Researcher: The target is the IIA component of a PTS family glucose porter from Actinomycetota, and the binder is an 88-residue minibinder.

Target sequence: MSLTVRAPAAGRVVALDDVPDPVFSGRLIGPGLAIDPNRTGREGSDTAALAPITGTLSKIHPHAYVIVSPEGRAVLVHLGVDTVELDGRGFTVRVAAGDRIRAGDPVISWSPARIEAGGRSPFVPVIALDAKEEALTLPPAGTILAAGDAACTWA

Starting design: MSLIEFLRELGEEGVDYAEENGYDIESKEDLKEFAKEFGKILAERLAEFGDPNFEEITPEMSENEERLELIIPQIFIFSYVRKKLRAR

How does this design sit on the target?

Modeller: Mainly through helix 3. Binder I71, I72, I75 and F76 cover a largely nonpolar patch that includes target V23, F24, I29, H61, A64 and V84. Around it, binder R67, E69 and K83 form salt bridges with target D130, K59 and D82, respectively. Helix 2 rests on target L28, and helix 1 reaches target E85. All structures and binding effects here are model predictions, not experimental measurements.

Researcher: With that design as the reference, what does the mutant L31I/R67V do?

Modeller: Computed binding goes down sharply. Binder L31 lies against target L28, while R67 pairs with target D130 and hydrogen-bonds to the I29 backbone. The mutant cannot be placed reliably. Losing the charge may matter, as may putting two beta-branched residues into helices.

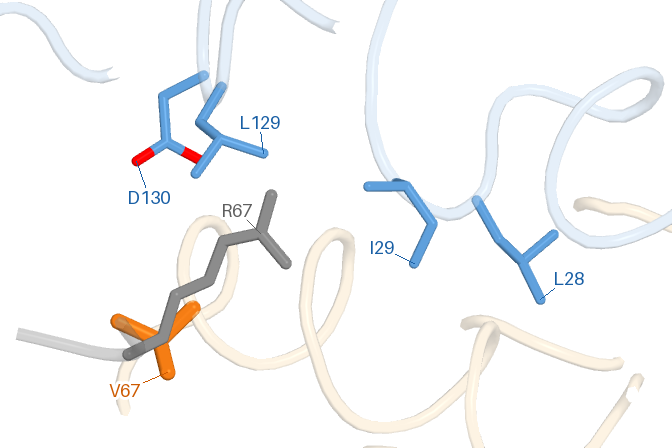
R67V on the reference pose near target I29 and D130, with the old side chain gray, the new one orange and target residues blue. Each close-up shows one of several predicted models, with close polar atoms joined by dashes; the text follows the consensus of the predictions, so the two can differ.

Researcher: And K32R/L70F?

Modeller: Computed binding is essentially unchanged, so the reference stays. Binder position 32 in helix 2 only grazes the target around L28, and position 70 in helix 3 has no lasting contact with either side chain. Binder K83 gains a salt bridge to target E85, without evident benefit.

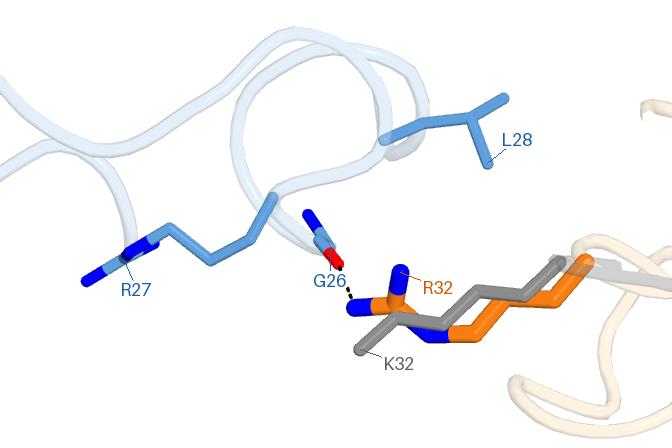
K32R beside target G26, R27 and L28.

Researcher: What about I4F/R82I?

Modeller: It is predicted to strengthen binding greatly and becomes the reference. In helix 1, F4 still lies against target E85 and adds a backbone hydrogen bond to target D87, which binder S2 now also engages. I82 keeps helix 3 against target P22, a ring suited to a nonpolar partner. Binder I71 and I75 gain contact with target L76, although R67 loses its hydrogen bond. The binder may be seated better overall, but neither change can be credited alone.

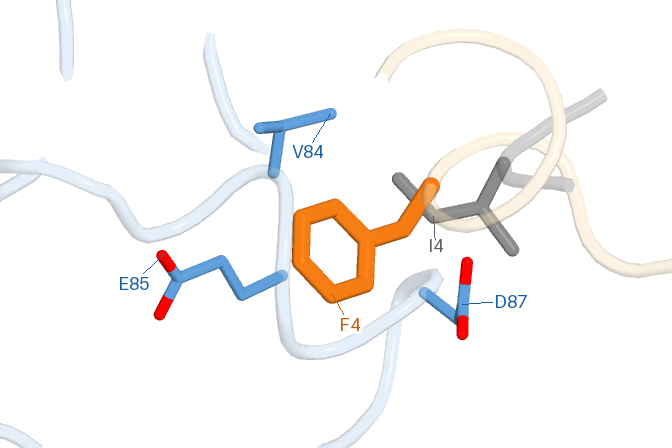
I4F with target V84, E85 and D87.

Researcher: How does F4Y/K28Y/I82N compare?

Modeller: Computed binding falls a long way, and no dependable pose emerges. The changes add a hydroxyl to the ring beside target E85, remove the helix 2 lysine that hydrogen-bonds to the target G26 backbone, and offer target P22 a polar amide. Any of these could contribute.

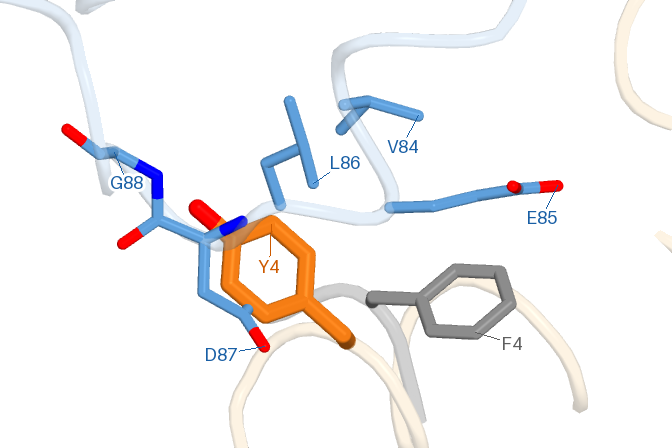
F4Y overlaid on the reference pose, near target E85, L86 and D87.

Researcher: What happens with L3Y/R67K?

Modeller: Computed binding goes up, and both changes carry forward. Binder L3 only brushes the target, whereas Y3 lies against target H61 and V84 and makes a backbone hydrogen bond to D87. K67 preserves the salt bridge to target D130 with less packing than arginine. The larger aromatic surface is a plausible source of the gain, though it is not isolated.

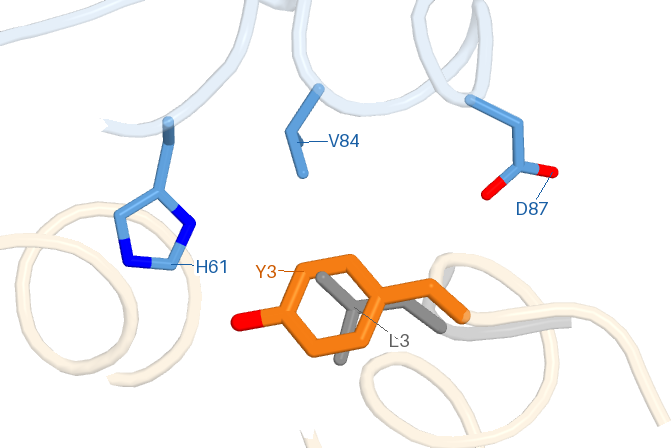
L3Y among target H61, V84 and D87.

Researcher: And L31M/F78Q/K83R?

Modeller: This mutant is predicted to strengthen binding and takes over as the reference. In helix 3, R83 keeps lysine's salt bridges to target D21 and D82 and its contact with P22, adding a hydrogen bond to the P20 backbone. Arginine's broad guanidinium group probably suits that cluster of oxygens. Binder M31 still rests on target L28 and Q78 remains peripheral. Binder K28 also shifts from target G26 to R27, and I72 reaches target K59, so the benefit may be shared.

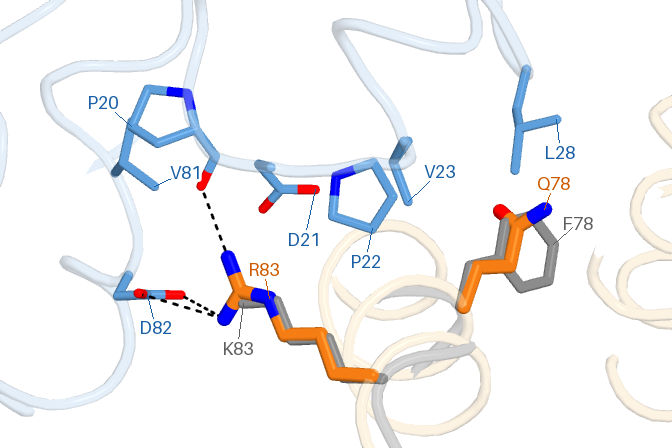
K83R and F78Q with target P20, D21, P22, V23 and D82.

Researcher: What does D51Q/I72N do?

Modeller: It is predicted to weaken binding severely, leaving no trustworthy pose. Binder D51, in a loop, hardly reaches target H61, but I72 nestles against target K59, H61, A64 and V66. I suspect the cost comes from placing a polar amide in that nonpolar contact.

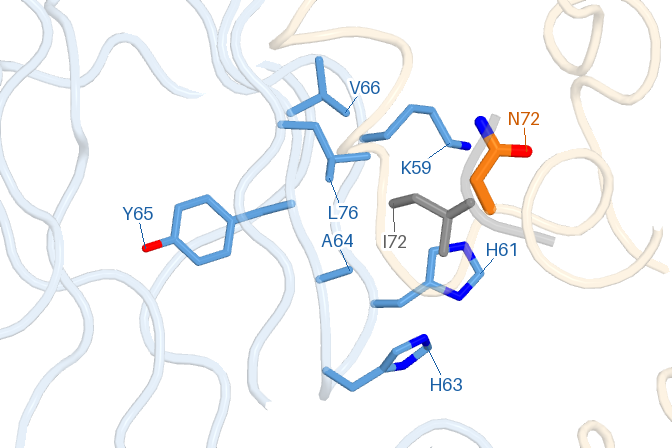
I72N on the reference pose, facing target K59, H61, A64 and V66.

Researcher: How about K67N/I71V?

Modeller: Computed binding goes down. Neutral N67 loses the salt bridge to target D130, and binder E66 now sits near that like charge. V71, a carbon smaller than isoleucine, gives up firm packing against target I29, L76 and L129 for glancing contacts. Both charge pairing and side-chain reach seem to matter here.

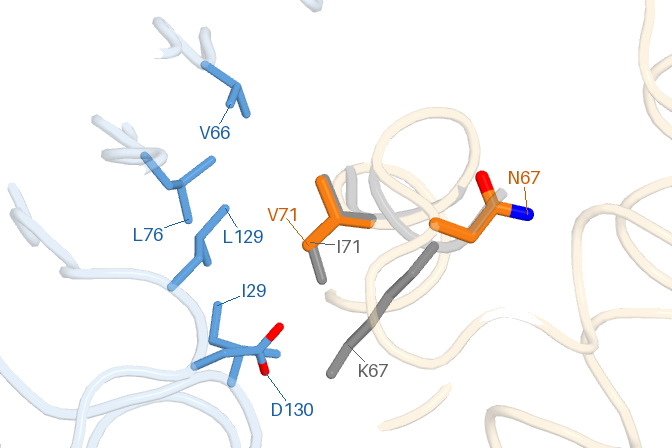
I71V and K67N near target I29, L76, L129 and D130.

Researcher: What is predicted for F4L/I72A/R83M?

Modeller: Much weaker computed binding, with no reliable placement. Leucine removes the ring beside target E85, alanine is probably too short to span target H61 to V66, and methionine cannot form salt bridges with target D21 and D82. Their separate costs are unknown.

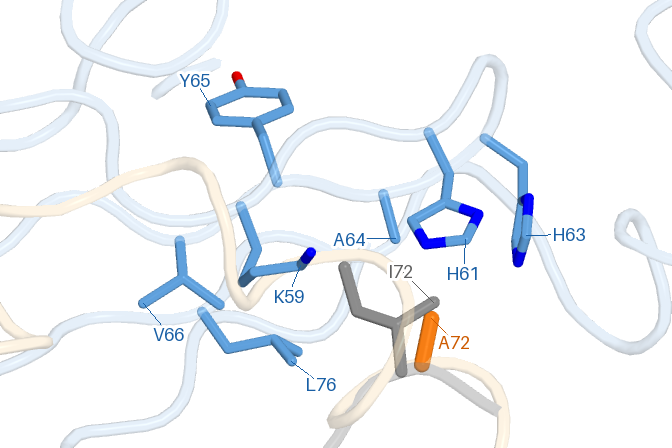
I72A superposed on the reference pose, beside target H61, A64 and V66.

Researcher: And L68Y/R83K?

Modeller: That pair is predicted to weaken binding. In helix 3, Y68 replaces leucine's light contacts with packing against target A74 and L129 and a hydrogen bond to D130. K83 keeps its salt bridges but loses the bond to the target P20 backbone, and binder Y3 leaves target H61. Those losses may outweigh the new contacts.

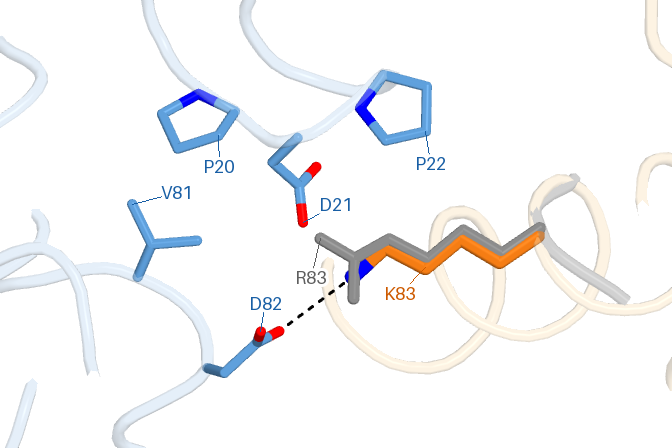
R83K with target P20, D21, P22 and D82.

Researcher: Where does I72T/R83M land?

Modeller: Far below the reference in computed binding. Of isoleucine's partners, the smaller, more polar T72 retains only target H61, and M83 makes no sustained contact. Binder Y3 and K28 also lose their hydrogen bonds to target D87 and R27, suggesting that changes in helix 3 can loosen the other helices' hold.

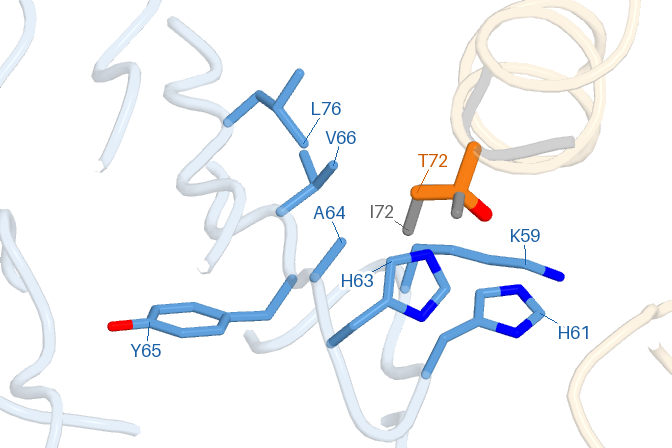
I72T facing target K59, H61, A64 and V66.

Researcher: What about F4V/L7K/R83P?

Modeller: Computed binding drops steeply, and the pose is uncertain. In helix 1, valine shrinks the side chain against target E85, and lysine brings charge to a position skimming target V84. Proline removes the partner for target D21 and D82 and may also distort helix 3.

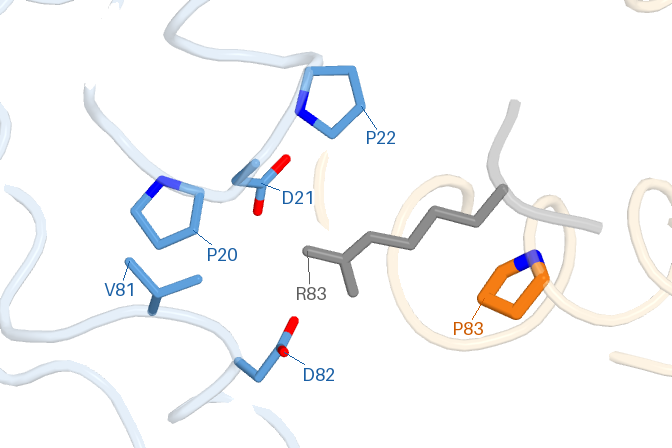
R83P near target P20, D21, P22 and D82.

Researcher: How does L68Q/P73Q fare?

Modeller: It is predicted to weaken binding greatly, although both original helix 3 residues touch the target only lightly. Q68 hydrogen-bonds to target S58 and lies against V66, while Q73 has no regular partner. Binder Y3, K28 and N53 lose hydrogen bonds to target D87, R27 and K59. The local contacts do not explain so large a drop; altered seating might.

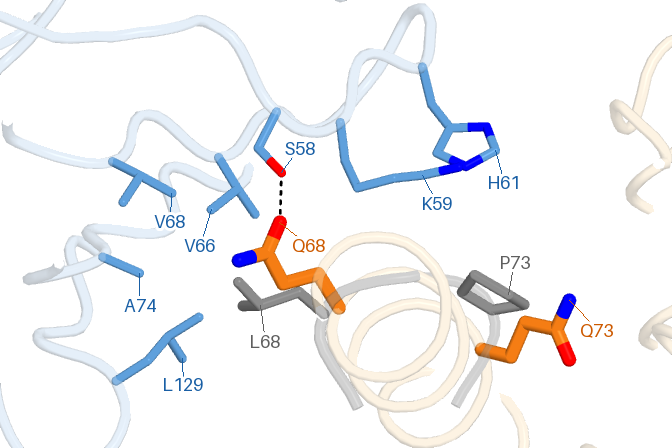
L68Q and P73Q with target S58, K59, H61 and V66.

Researcher: And F4L/K28I?

Modeller: Computed binding goes down heavily, with no convincing pose. Binder K28 lies along target R27 and L28 and hydrogen-bonds to the R27 backbone, which an isoleucine side chain cannot do. Losing the ring beside target E85 may add to the cost.

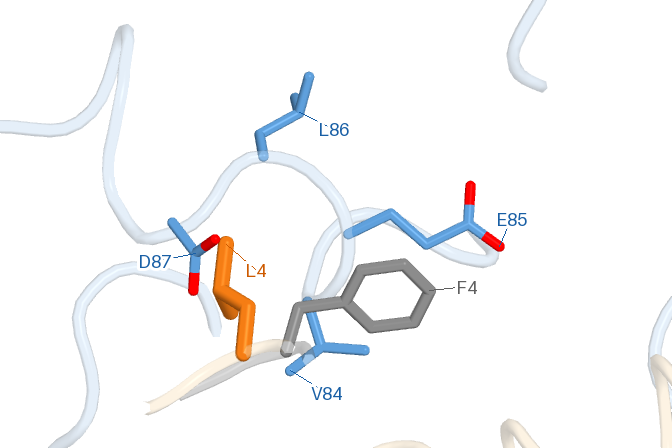
F4L placed on the reference pose, beside target V84, E85 and D87.

Researcher: What comes of F76Y/R86L?

Modeller: A large fall in computed binding, and the mutant has no credible placement. Binder F76 meets nonpolar target V84, where a hydroxyl might be buried without a partner. R86, near the end of helix 3, only skims target P22, though replacing it removes positive charge near an acidic region. Both explanations are tentative.

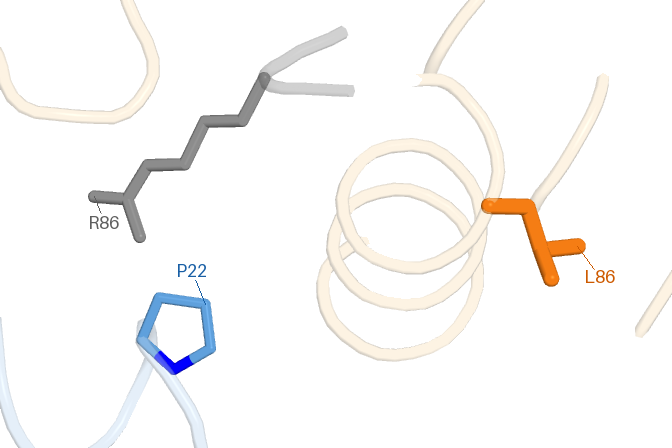
R86L on the reference pose, near target P22.

Researcher: What about N53E/E69Y/I82L?

Modeller: These changes are predicted to weaken binding. Binder loop residue N53 makes a backbone hydrogen bond to target K59 and rests on H61, and E53 does neither. Y69 gives up the salt bridge to the same lysine, while L82 still meets target P22. The loosened hold on target K59 is the likeliest cause.

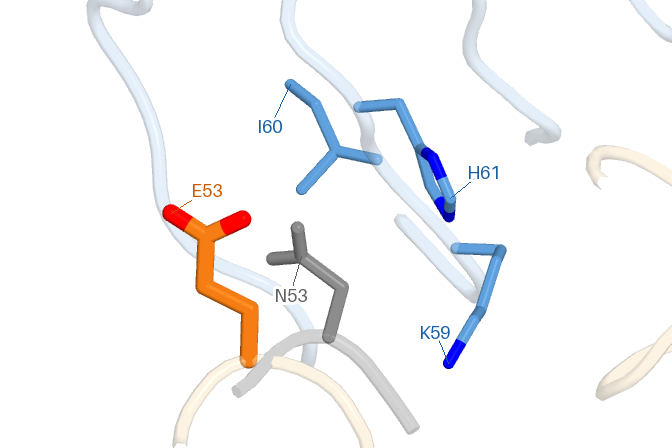
N53E beside target K59, I60 and H61.

Researcher: And D51V/I72R?

Modeller: Computed binding goes far down, and the binder adopts a different pose. V51 loses a faint contact with target H61, and R72 lies against target R39, away from isoleucine's site. A long, charged side chain probably fits poorly in the original position.

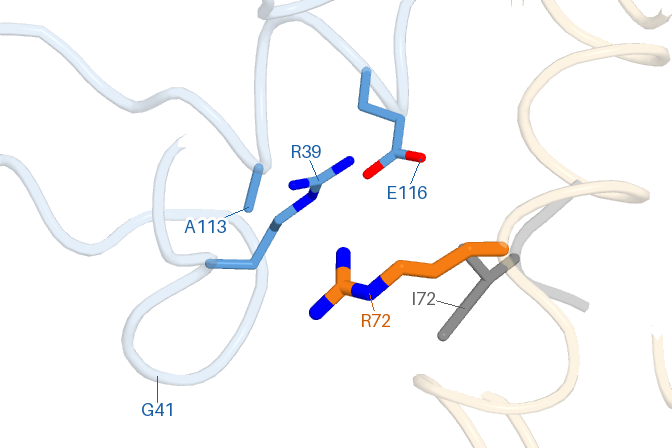
I72R near target R39, A113 and E116, with the old binder laid onto the new pose.

Researcher: What does F4R/I72Y/R83N do?

Modeller: It is predicted to weaken binding. Y72 packs broadly and hydrogen-bonds to the target backbone at K59, Y65 and V66, so a ring can apparently fit. However, N83 keeps only the contact with target P22. R4 pairs with target E85 but approaches positively charged target R120, while binder S2 loses its bond to target D87 and Y3 leaves target H61 and V84. Those costs may mask any benefit from Y72.

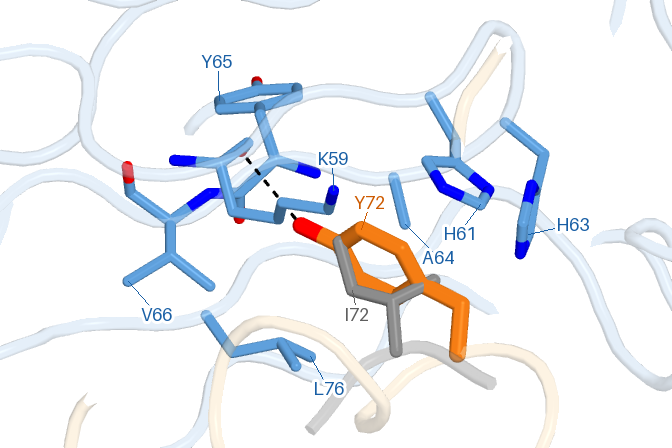
I72Y among target K59, H61, Y65, V66 and L76.

Researcher: Which design ranks best overall?

Modeller: The one carrying L3Y/I4F/L31M/R67K/F78Q/R82I/K83R. Its computed binding is far stronger than the starting design's, and its interface is predicted with confidence.

Its sequence is: MSYFEFLRELGEEGVDYAEENGYDIESKEDMKEFAKEFGKILAERLAEFGDPNFEEITPEMSENEEKLELIIPQIFIQSYVIRKLRAR

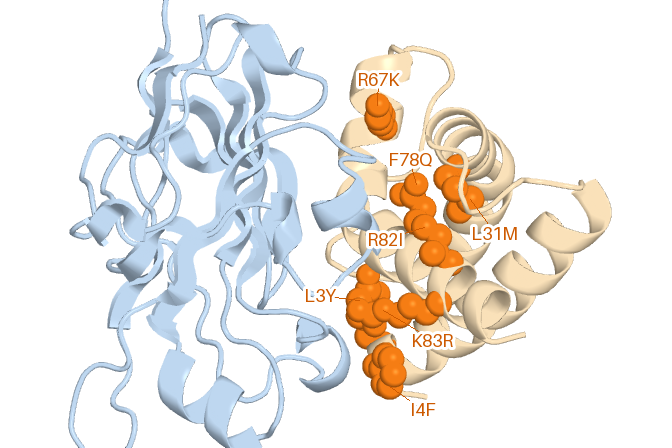
The whole final complex, with the target pale blue, the binder pale orange and side chains that differ from the start as orange spheres.

Researcher: So what does this target want from a binder?

Modeller: The predictions favor a substantial nonpolar face on helix 3: I71 against target I29, L76 and L129, I72 against target H61, A64 and V66, I75 against target V23 and F24, and F76 against target V84. Binder I82 extends that face to target P22.

Around it, they favor complementary polar groups: binder K67 for target D130, E69 for target K59, S79 for target D21, and arginine at 83 for target D21, D82 and the P20 backbone. Aromatic Y3 and F4 hold helix 1 near target V84, E85 and D87. Binder K28 and M31 cover the target loop at R27 and L28, and N53 supports the contact with target K59.

They disfavor mutants with small, small polar or charged residues at binder position 72, lost charges at 28, 67, 69 or 83, or replacements for F4, F76 or even the lightly touching L68. Because these changes all come in combinations, each single-position preference remains an inference.